The target was a DUF4258 domain-containing protein from Betaproteobacteria.

Target sequence: MSKITGIKPTPRQAMEWVKEVGNGKRRLVFSEPAEVRMKHRHIGRRQVLETLKNGLVSEPLHMDAHGDWRCNLSWFHAGARLTVGVIFRLAEAPEGREGAEDRESGALAVVATVVEG

Starting nanobody, numbered sequentially along the chain: QVQLQESGGGLVQAGGSLRLSCAASGSTISDLTVGWYRQAPGKEREFVAAILTSGITVYRDSVKGRFTISRDNAKNTVYLQMNSLKPEDTAVYYCAALDPGKSGDKFYWGQGTQVTVSS

Predicted complex (target, then binder):
């Protein structure tokens, strides 16, 4: 079973990866806490993706309390602000002894938080 | 309170160039995440480019290599240099800004400037 581990993107990579995710060109995973919050608050997957696609950075790349590299983006949906926090992870290649280029191709974002406001 | 004023729009032939300006007042532009958005008639507003407080830039794929976002701190202004313009670039262009140090703050929007690219 492949393990997903945290990685530190450069600030430029983080911005590129977020926009790739928002446009469906890079893997996005929703954490269980994020999915529960979204269901409870009636927030759709489309709203999250639009926030990553169209949003502005509201909190730049930093290490969070759990040791993950994270940024937040915000966008407005029907007049209400939504803030989406993403962390950056790398899916471990099975059997692989991979170079840096393979690590970049395996990089993904995890929706860690979804907050109204 | 941050205010944004766009300028530099106009009518230009395909293949031509325009430079849009977004002058800020009420805050230092280098403290803001600033973006350009555009909206064509009957379409949703879409992201074009952004410049972070750090100076890192990001672009919509369809404008990458043609448009350049930049910042002049002395003039408190962000620019969008638009080269190799196409009729598809016709839209009202909006400047938007967000202060990343003030959680819960709203986006600040300019009034928009019209860009029309004739074929």
């Amino acid at each position: 079973m492949s393990k997903i581990t945290g990685i530190k993107p450069t600030p430029r990579q983080a911005m590129e990866w977020v926009k790739e995710v928002g446009n469906g060109k890079r893997r996005l995973v929703f954490s269980e806490p994020a999915e529960v919050r979204m269901k409870h608050r009636h927030i759709g997957r489309r709203q999250v993706l639009e926030t990553l696609k169209n949003g502005l950075v509201s909190e730049p790349l930093h290490m969070d309390a759990h040791g993950d590299w994270r940024c937040n983006l915000s966008w407005f949906h029907a007049g209400a602000r939504l803030t989406v926090g993403v962390i950056f992870r790398l899916a471990e290649a099975p059997e692989g002894r991979e170079g840096a280029e393979d690590r970049e191709s395996g990089a993904l974002a995890v929706v860690a938080t979804v907050v109204e406001g | 309170q941050v205010q944004l004023q766009e300028s530099g729009g106009g009518l230009v032939q395909a293949g031509g160039s325009l430079r849009l300006s977004c002058a800020a007042s009420g805050s230092t532009i280098s403290d803001l995440t600033v973006g350009w958005y555009r909206q064509a008639p009957g379409k949703e507003r879409e992201f074009v480019a952004a410049i972070l407080t750090s100076g890192i830039t990001v672009y919509r794929d369809s404008v990458k290599g043609r448009f350049t976002i930049s910042r002049d701190n002395a003039k408190n202004t962000v620019y969008l240099q638009m080269n190799s313009l196409k009729p598809e670039d016709t839209a009202v262009y909006y400047c938007a800004a967000l202060d990343p140090g003030k959680s819960g703050d709203k986006f600040y929007w300019g009034q928009g400037t019209q860009v029309t690219v004739s074929s």

Every structure and every effect on binding described here was computed rather than measured.

## Candidate 1: T57L and K106R

In this binder, T57L with K106R was predicted to reduce binding greatly. T57 in CDR2 had only grazed the target's R12, and K106 in CDR3 the target's R81. The candidate could not be placed reliably on the target, a result that such marginal contacts did not explain. The starting design remained the running best.

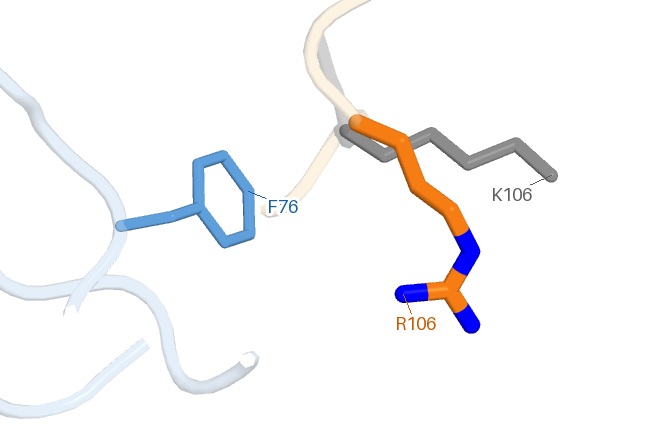
K106R is shown with target F76, with the old side chain in gray, the new one in orange and the target residue in blue. In every panel, a dashed line is a polar contact in that particular model; only those that persist from model to model count as bonds in the text.

## Candidate 2: I56W and V58S

Binding was modelled for I56W with V58S, which hurt it severely. In CDR2, I56 had rested against target P11 and R12, and V58 against target M15 and K19, all helical residues. No dependable complex emerged after the replacements. Tryptophan may have been too bulky, or serine too small and polar to cover the methionine and the aliphatic part of the lysine.

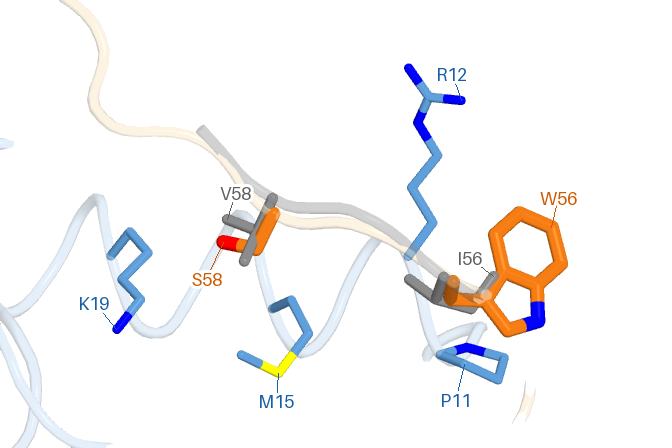
I56W and V58S are shown with target P11, R12, M15 and K19.

## Candidate 3: V58N and F107L

After V58N and F107L, the binder was expected to hold the target far more loosely than the running best did. V58 had covered target M15 and K19, while F107 in CDR3 had lain against target L56, S74, W75 and F76. The candidate had no convincing bound arrangement. A polar amide at one site and the loss of an aromatic ring at the other could each have disrupted nonpolar packing.

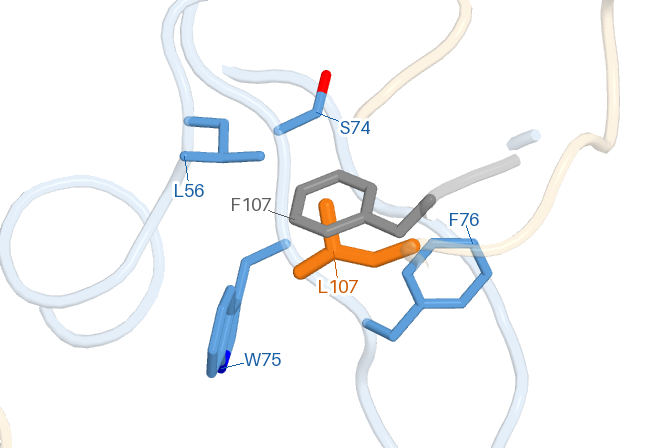
F107L is shown with target L56, S74, W75 and F76.

## Candidate 4: L52V and G104N

With L52V and G104N, predicted binding improved. In CDR2, L52 had contacted target M15 and V57, whereas the shorter valine kept only the V57 contact. In CDR3, N104 merely brushed target R81, as the glycine had. The contacts offered no clear reason for the gain, and neither replacement could be credited alone. Both were carried forward in the new running best.

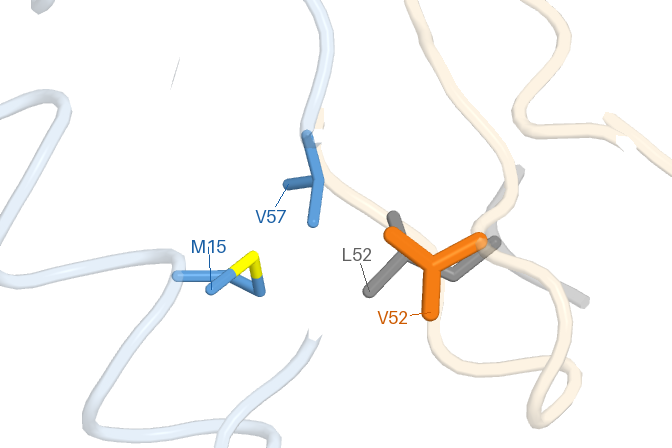
L52V is shown with target M15 and V57.

## Candidate 5: V52Y and D105P

V52Y and D105P were predicted to leave the binder binding the target less tightly. The tyrosine reached target M15 as well as V57. The proline, in CDR3, retained the aspartate's backbone hydrogen bond to target R81 and added packing against target S58. These added contacts did not account for the decline, although a large ring may have fitted position 52 poorly. Neither replacement was kept.

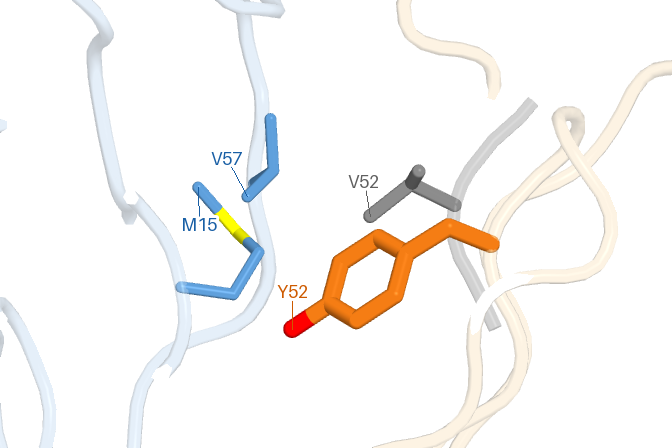
V52Y is shown with target M15 and V57.

## Candidate 6: T33N and D105P

In this binder, T33N with D105P boosted computed binding. In CDR1, N33 preserved the threonine's hydrogen bond to the backbone of target V57 but gave up its packing against target L56 and V57. Binder Y37 also lost its packing against target L56, and binder V52 against target V57. P105 again met target S58 and kept the backbone bond to target R81.

Because D105P appeared in both this candidate and the previous one, their opposite outcomes pointed to the accompanying replacements. T33N and D105P entered the running best.

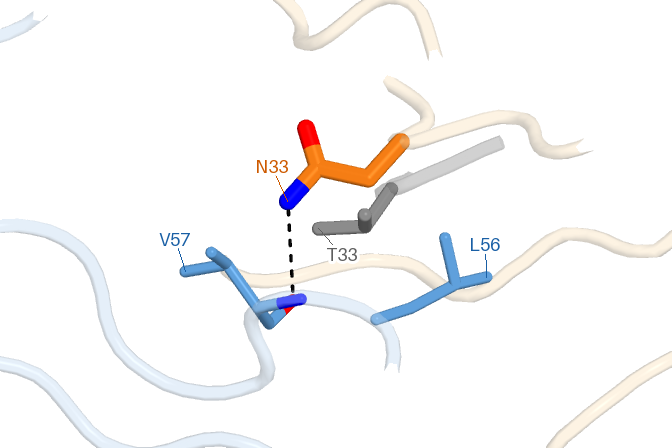
T33N is shown with target L56 and V57.

## Candidate 7: N33S and P105G

Binding was computed for N33S with P105G, which helped it. Serine maintained the hydrogen bond to the backbone of target V57. Glycine lost the proline's contact with target S58 but kept the bond to target R81, which required only the binder's main chain. Elsewhere, binder V52 gained packing against target M15, and binder P100 against target S58. The smaller residues may have let the loops settle more closely. This candidate became the running best.

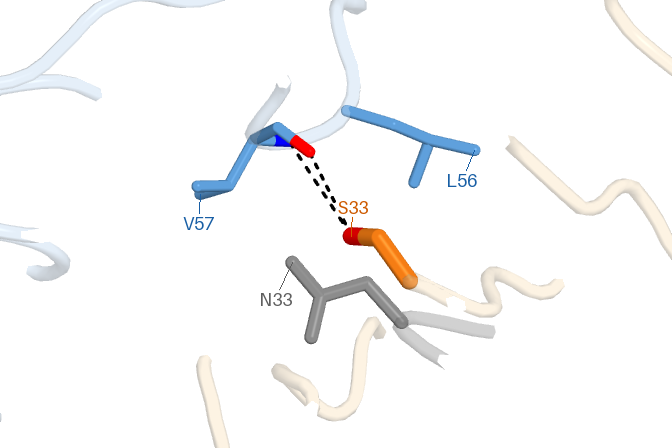
N33S is shown with target L56 and V57.

## Candidate 8: G35V and V52L

After G35V and V52L, the modelled binder held on much more loosely than the running best. G35 in CDR1 had scarcely touched target L56, and V52 had lain against target M15 and V57. No reliable placement was found for the candidate. Since leucine had been accommodated at position 52 in the starting design, suspicion fell on G35V, which may have put a branched side chain where there was little room.

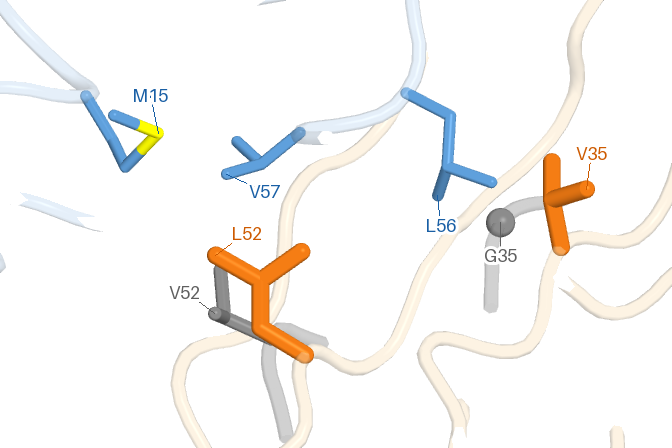
V52L and G35V are shown with target M15, L56 and V57.

## Candidate 9: V58M and G105Q

With V58M and G105Q, predicted binding suffered. Methionine still covered target M15 and K19, and glutamine retained the backbone bond to target R81. Binder I56 gained contact with target M15 as binder V52 lost it, and framework Y37 lost its packing against target N54. Framework E44 was no longer close to the like-charged target E50, but any relief was evidently insufficient. The longer side chains may have disturbed their neighbours' fit.

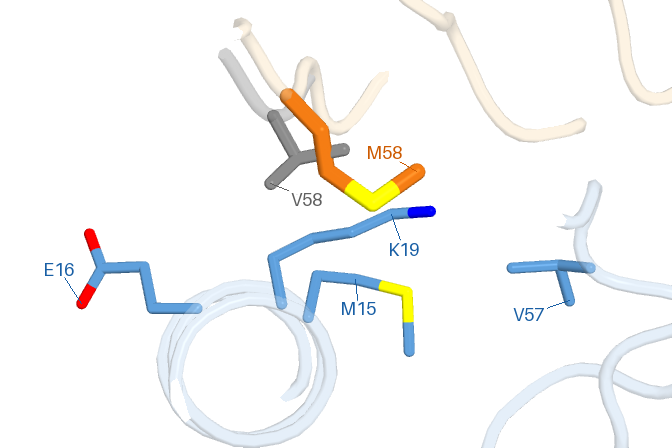
V58M is shown with target M15, E16, K19 and V57.

## Candidate 10: V34A and S103T

V34A and S103T were expected to leave the binder binding about as tightly as before. Position 34 in CDR1 only skimmed target L56 with either residue. In CDR3, T103 formed a backbone hydrogen bond to target R81, which the serine had hardly touched, and binder K102 gained one too. Such bonds may bring little net benefit when they replace bonds to water. The running best was unchanged.

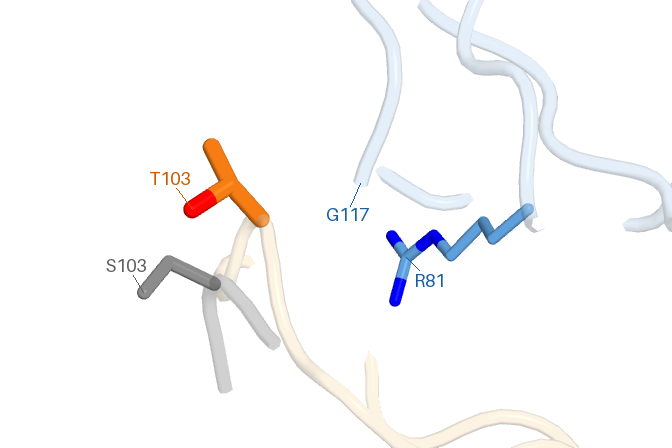
S103T is shown with target R81 and G117.

## Candidate 11: I56E and F107S

In this binder, I56E with F107S sharply reduced predicted binding. I56 had covered target P11 and R12, and F107 had met target L56, S74 and W75. With both hydrophobic side chains exchanged for polar ones, no trustworthy complex was obtained. Glutamate could in principle pair with target R12, but any such attraction apparently failed to offset the lost nonpolar surface.

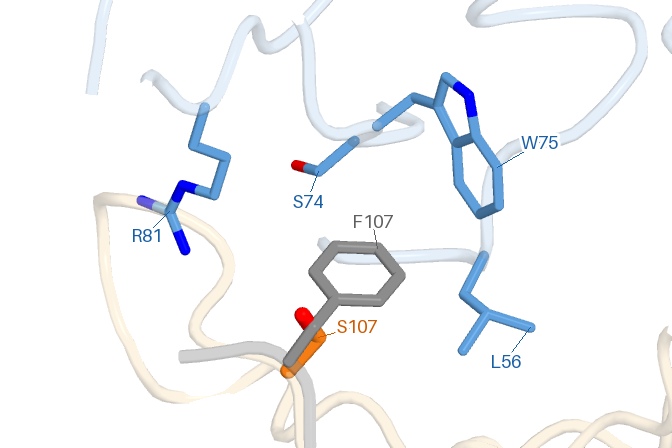
F107S is shown with target L56, S74, W75 and R81, with the variant laid onto the earlier design's pose.

## Candidate 12: V34E and V58I

Binding was modelled for V34E with V58I, which hurt it. E34 remained at the fringe of target L56, and I58 contacted target M15 and K19 as the valine had, so the contacts left the loss unexplained. Position 34 commonly points into a nanobody's core, where a charge would be costly, but the added bulk of isoleucine could also have contributed.

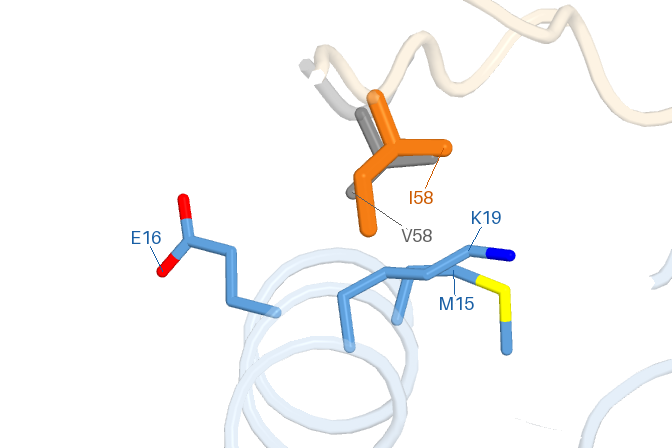
V58I is shown with target M15, E16 and K19.

## Candidate 13: A97S and P100A

After A97S and P100A, both in CDR3, the binder was predicted to hold on about as tightly as the running best. Position 97 stayed in glancing contact with target L56. A100 lost the proline's packing against target S58, while binder G101 gained a main-chain hydrogen bond with the backbone of that serine. Framework F47 lost its backbone bond to target N54. The gains and losses may have cancelled, and the replacements were not retained.

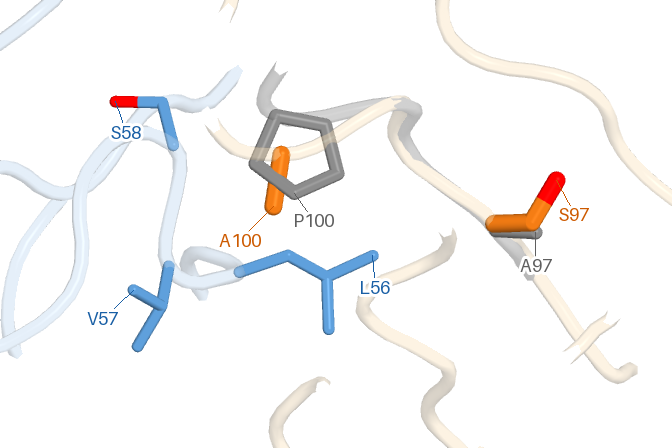
P100A and A97S are shown with target L56, V57 and S58.

## Candidate 14: T57Y and F107N

T57Y and F107N left the modelled binder binding the target far less tightly. The binder shifted, and its Y57 found no steady partner where the threonine had grazed target R12. N107 touched target W75 and F76 and bonded to the backbone of F76, but lacked the phenylalanine's packing against target L56 and S74.

Binder E44 gained a salt bridge to target K53, while binder S33 and D61 met target L56 and E16, respectively. However, framework Y37 lost its packing against target W75, and framework F47 its bond to target N54. The new contacts seemed a poor substitute for the original aromatic packing.

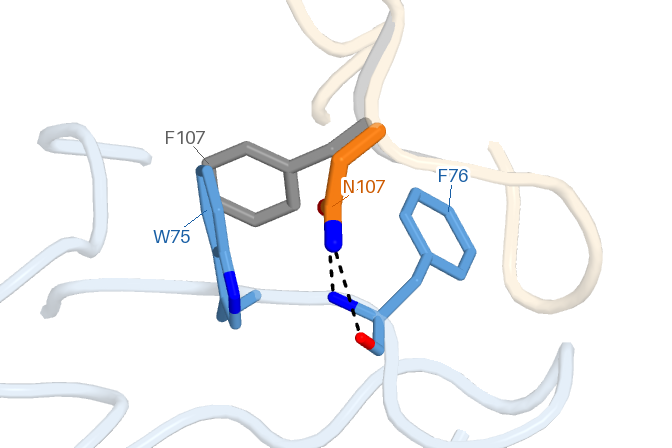
F107N is shown with target W75 and F76, with the old binder laid onto the new pose.

## Candidate 15: G35Q and S103K

In this binder, G35Q with S103K greatly reduced computed binding. G35 and S103 had made only faint contact with target L56 and R81, respectively. The candidate docked differently, with Q35 bonded to the backbone of target A91 and K103 lacking a consistent partner. As with G35V, a side chain at position 35 may have obstructed the original arrangement, though neither replacement was tested alone.

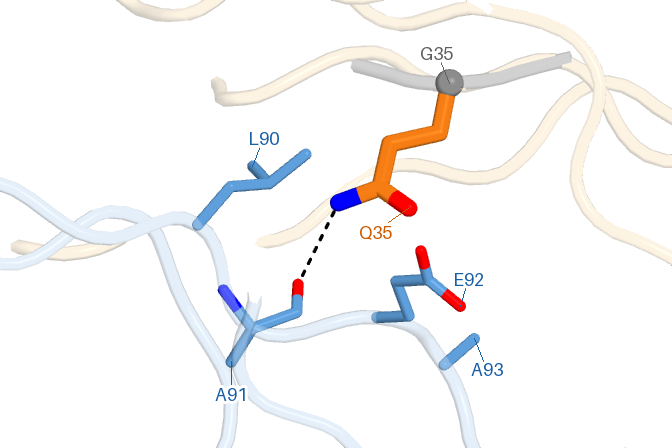
G35Q is shown with target L90, A91, E92 and A93, with the old binder laid onto the new pose.

## Candidate 16: A96V and G105I

Binding was computed for A96V with G105I, which neither helped nor hurt it. In CDR3, V96 packed against target L56, which the alanine had scarcely reached. I105 preserved the backbone bond to target R81, and binder F107 gained contact with that arginine. The extra nonpolar bulk appeared to be tolerated without net benefit, and the running best stood.

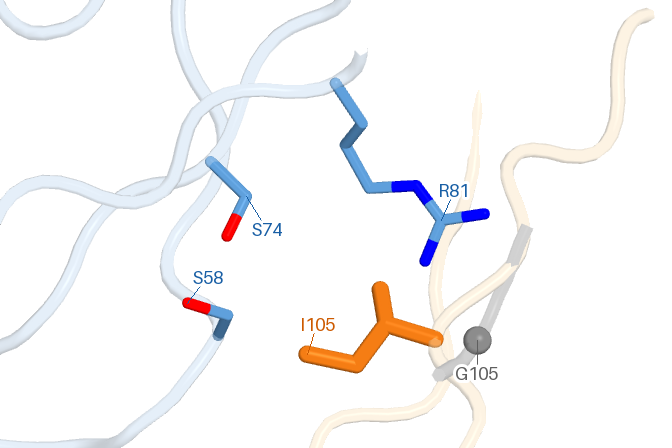
G105I is shown with target S58, S74 and R81.

## Candidate 17: S33T and F107L

After S33T and F107L, the binder was expected to hold the target far more loosely than the running best did. S33 had bonded to the backbone of target V57, and F107 had covered target L56, S74 and W75. The candidate could not be docked with confidence. Threonine had made the same bond in the starting design, so F107L was the likelier cause: leucine is hydrophobic but lacks the broad, flat face of phenylalanine.

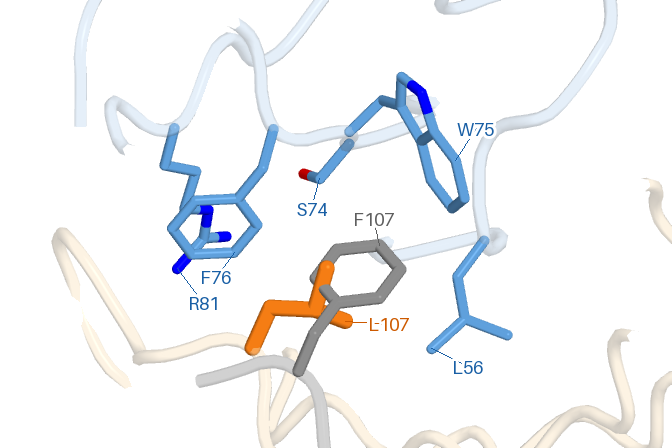
F107L is shown with target L56, S74, W75, F76 and R81.

## The final design and the target's preferences

Candidate 7 was the best design overall, and it was predicted to bind far better than the starting nanobody. Its net replacements were T33S, L52V, G104N and D105G.

Final sequence: QVQLQESGGGLVQAGGSLRLSCAASGSTISDLSVGWYRQAPGKEREFVAAIVTSGITVYRDSVKGRFTISRDNAKNTVYLQMNSLKPEDTAVYYCAALDPGKSNGKFYWGQGTQVTVSS

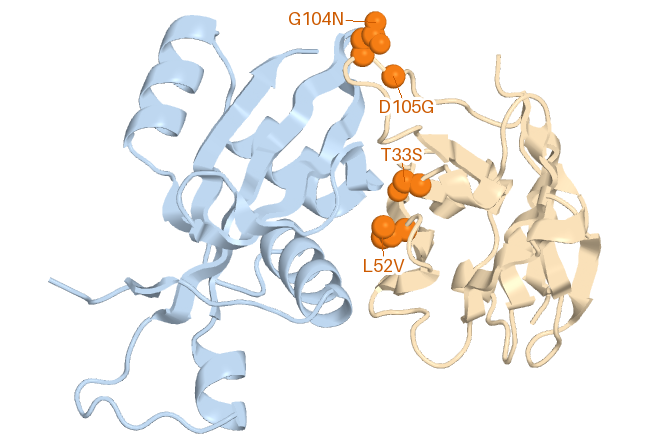
The final complex is shown with the target in pale blue, the binder in pale orange and the side chains that differ from the start as orange spheres.

The predictions favored aromatic coverage of the target's strands. Binder F107 lay against target L56, S74 and W75, framework Y37 and W109 also met W75, and binder L98 and P100 extended the packing to target S58. On the helical side they favored compact aliphatic residues in CDR2: V52 against target M15 and the strand residue V57, I56 against target P11 and R12, and V58 against target M15 and K19. Framework F47 added a ring against target K19 and N54.

The favored polar contacts were a small hydrogen-bonding side chain at binder position 33 for the backbone of target V57, bonds from binder Y37 and F47 to target N54, and a salt bridge from binder D61 to target K25. Binder position 105 reached target R81 through its backbone with every residue tried, so that bond needed no particular side chain.

Because replacements came in pairs, the cautions for individual positions remained inferences. The predictions argued against removing the ring of F107, adding a side chain at G35, making position 56 bulky or charged, and making position 58 polar or larger. They favored keeping this close nonpolar fit, with small residues at binder positions 33 and 52, over simply adding contacts.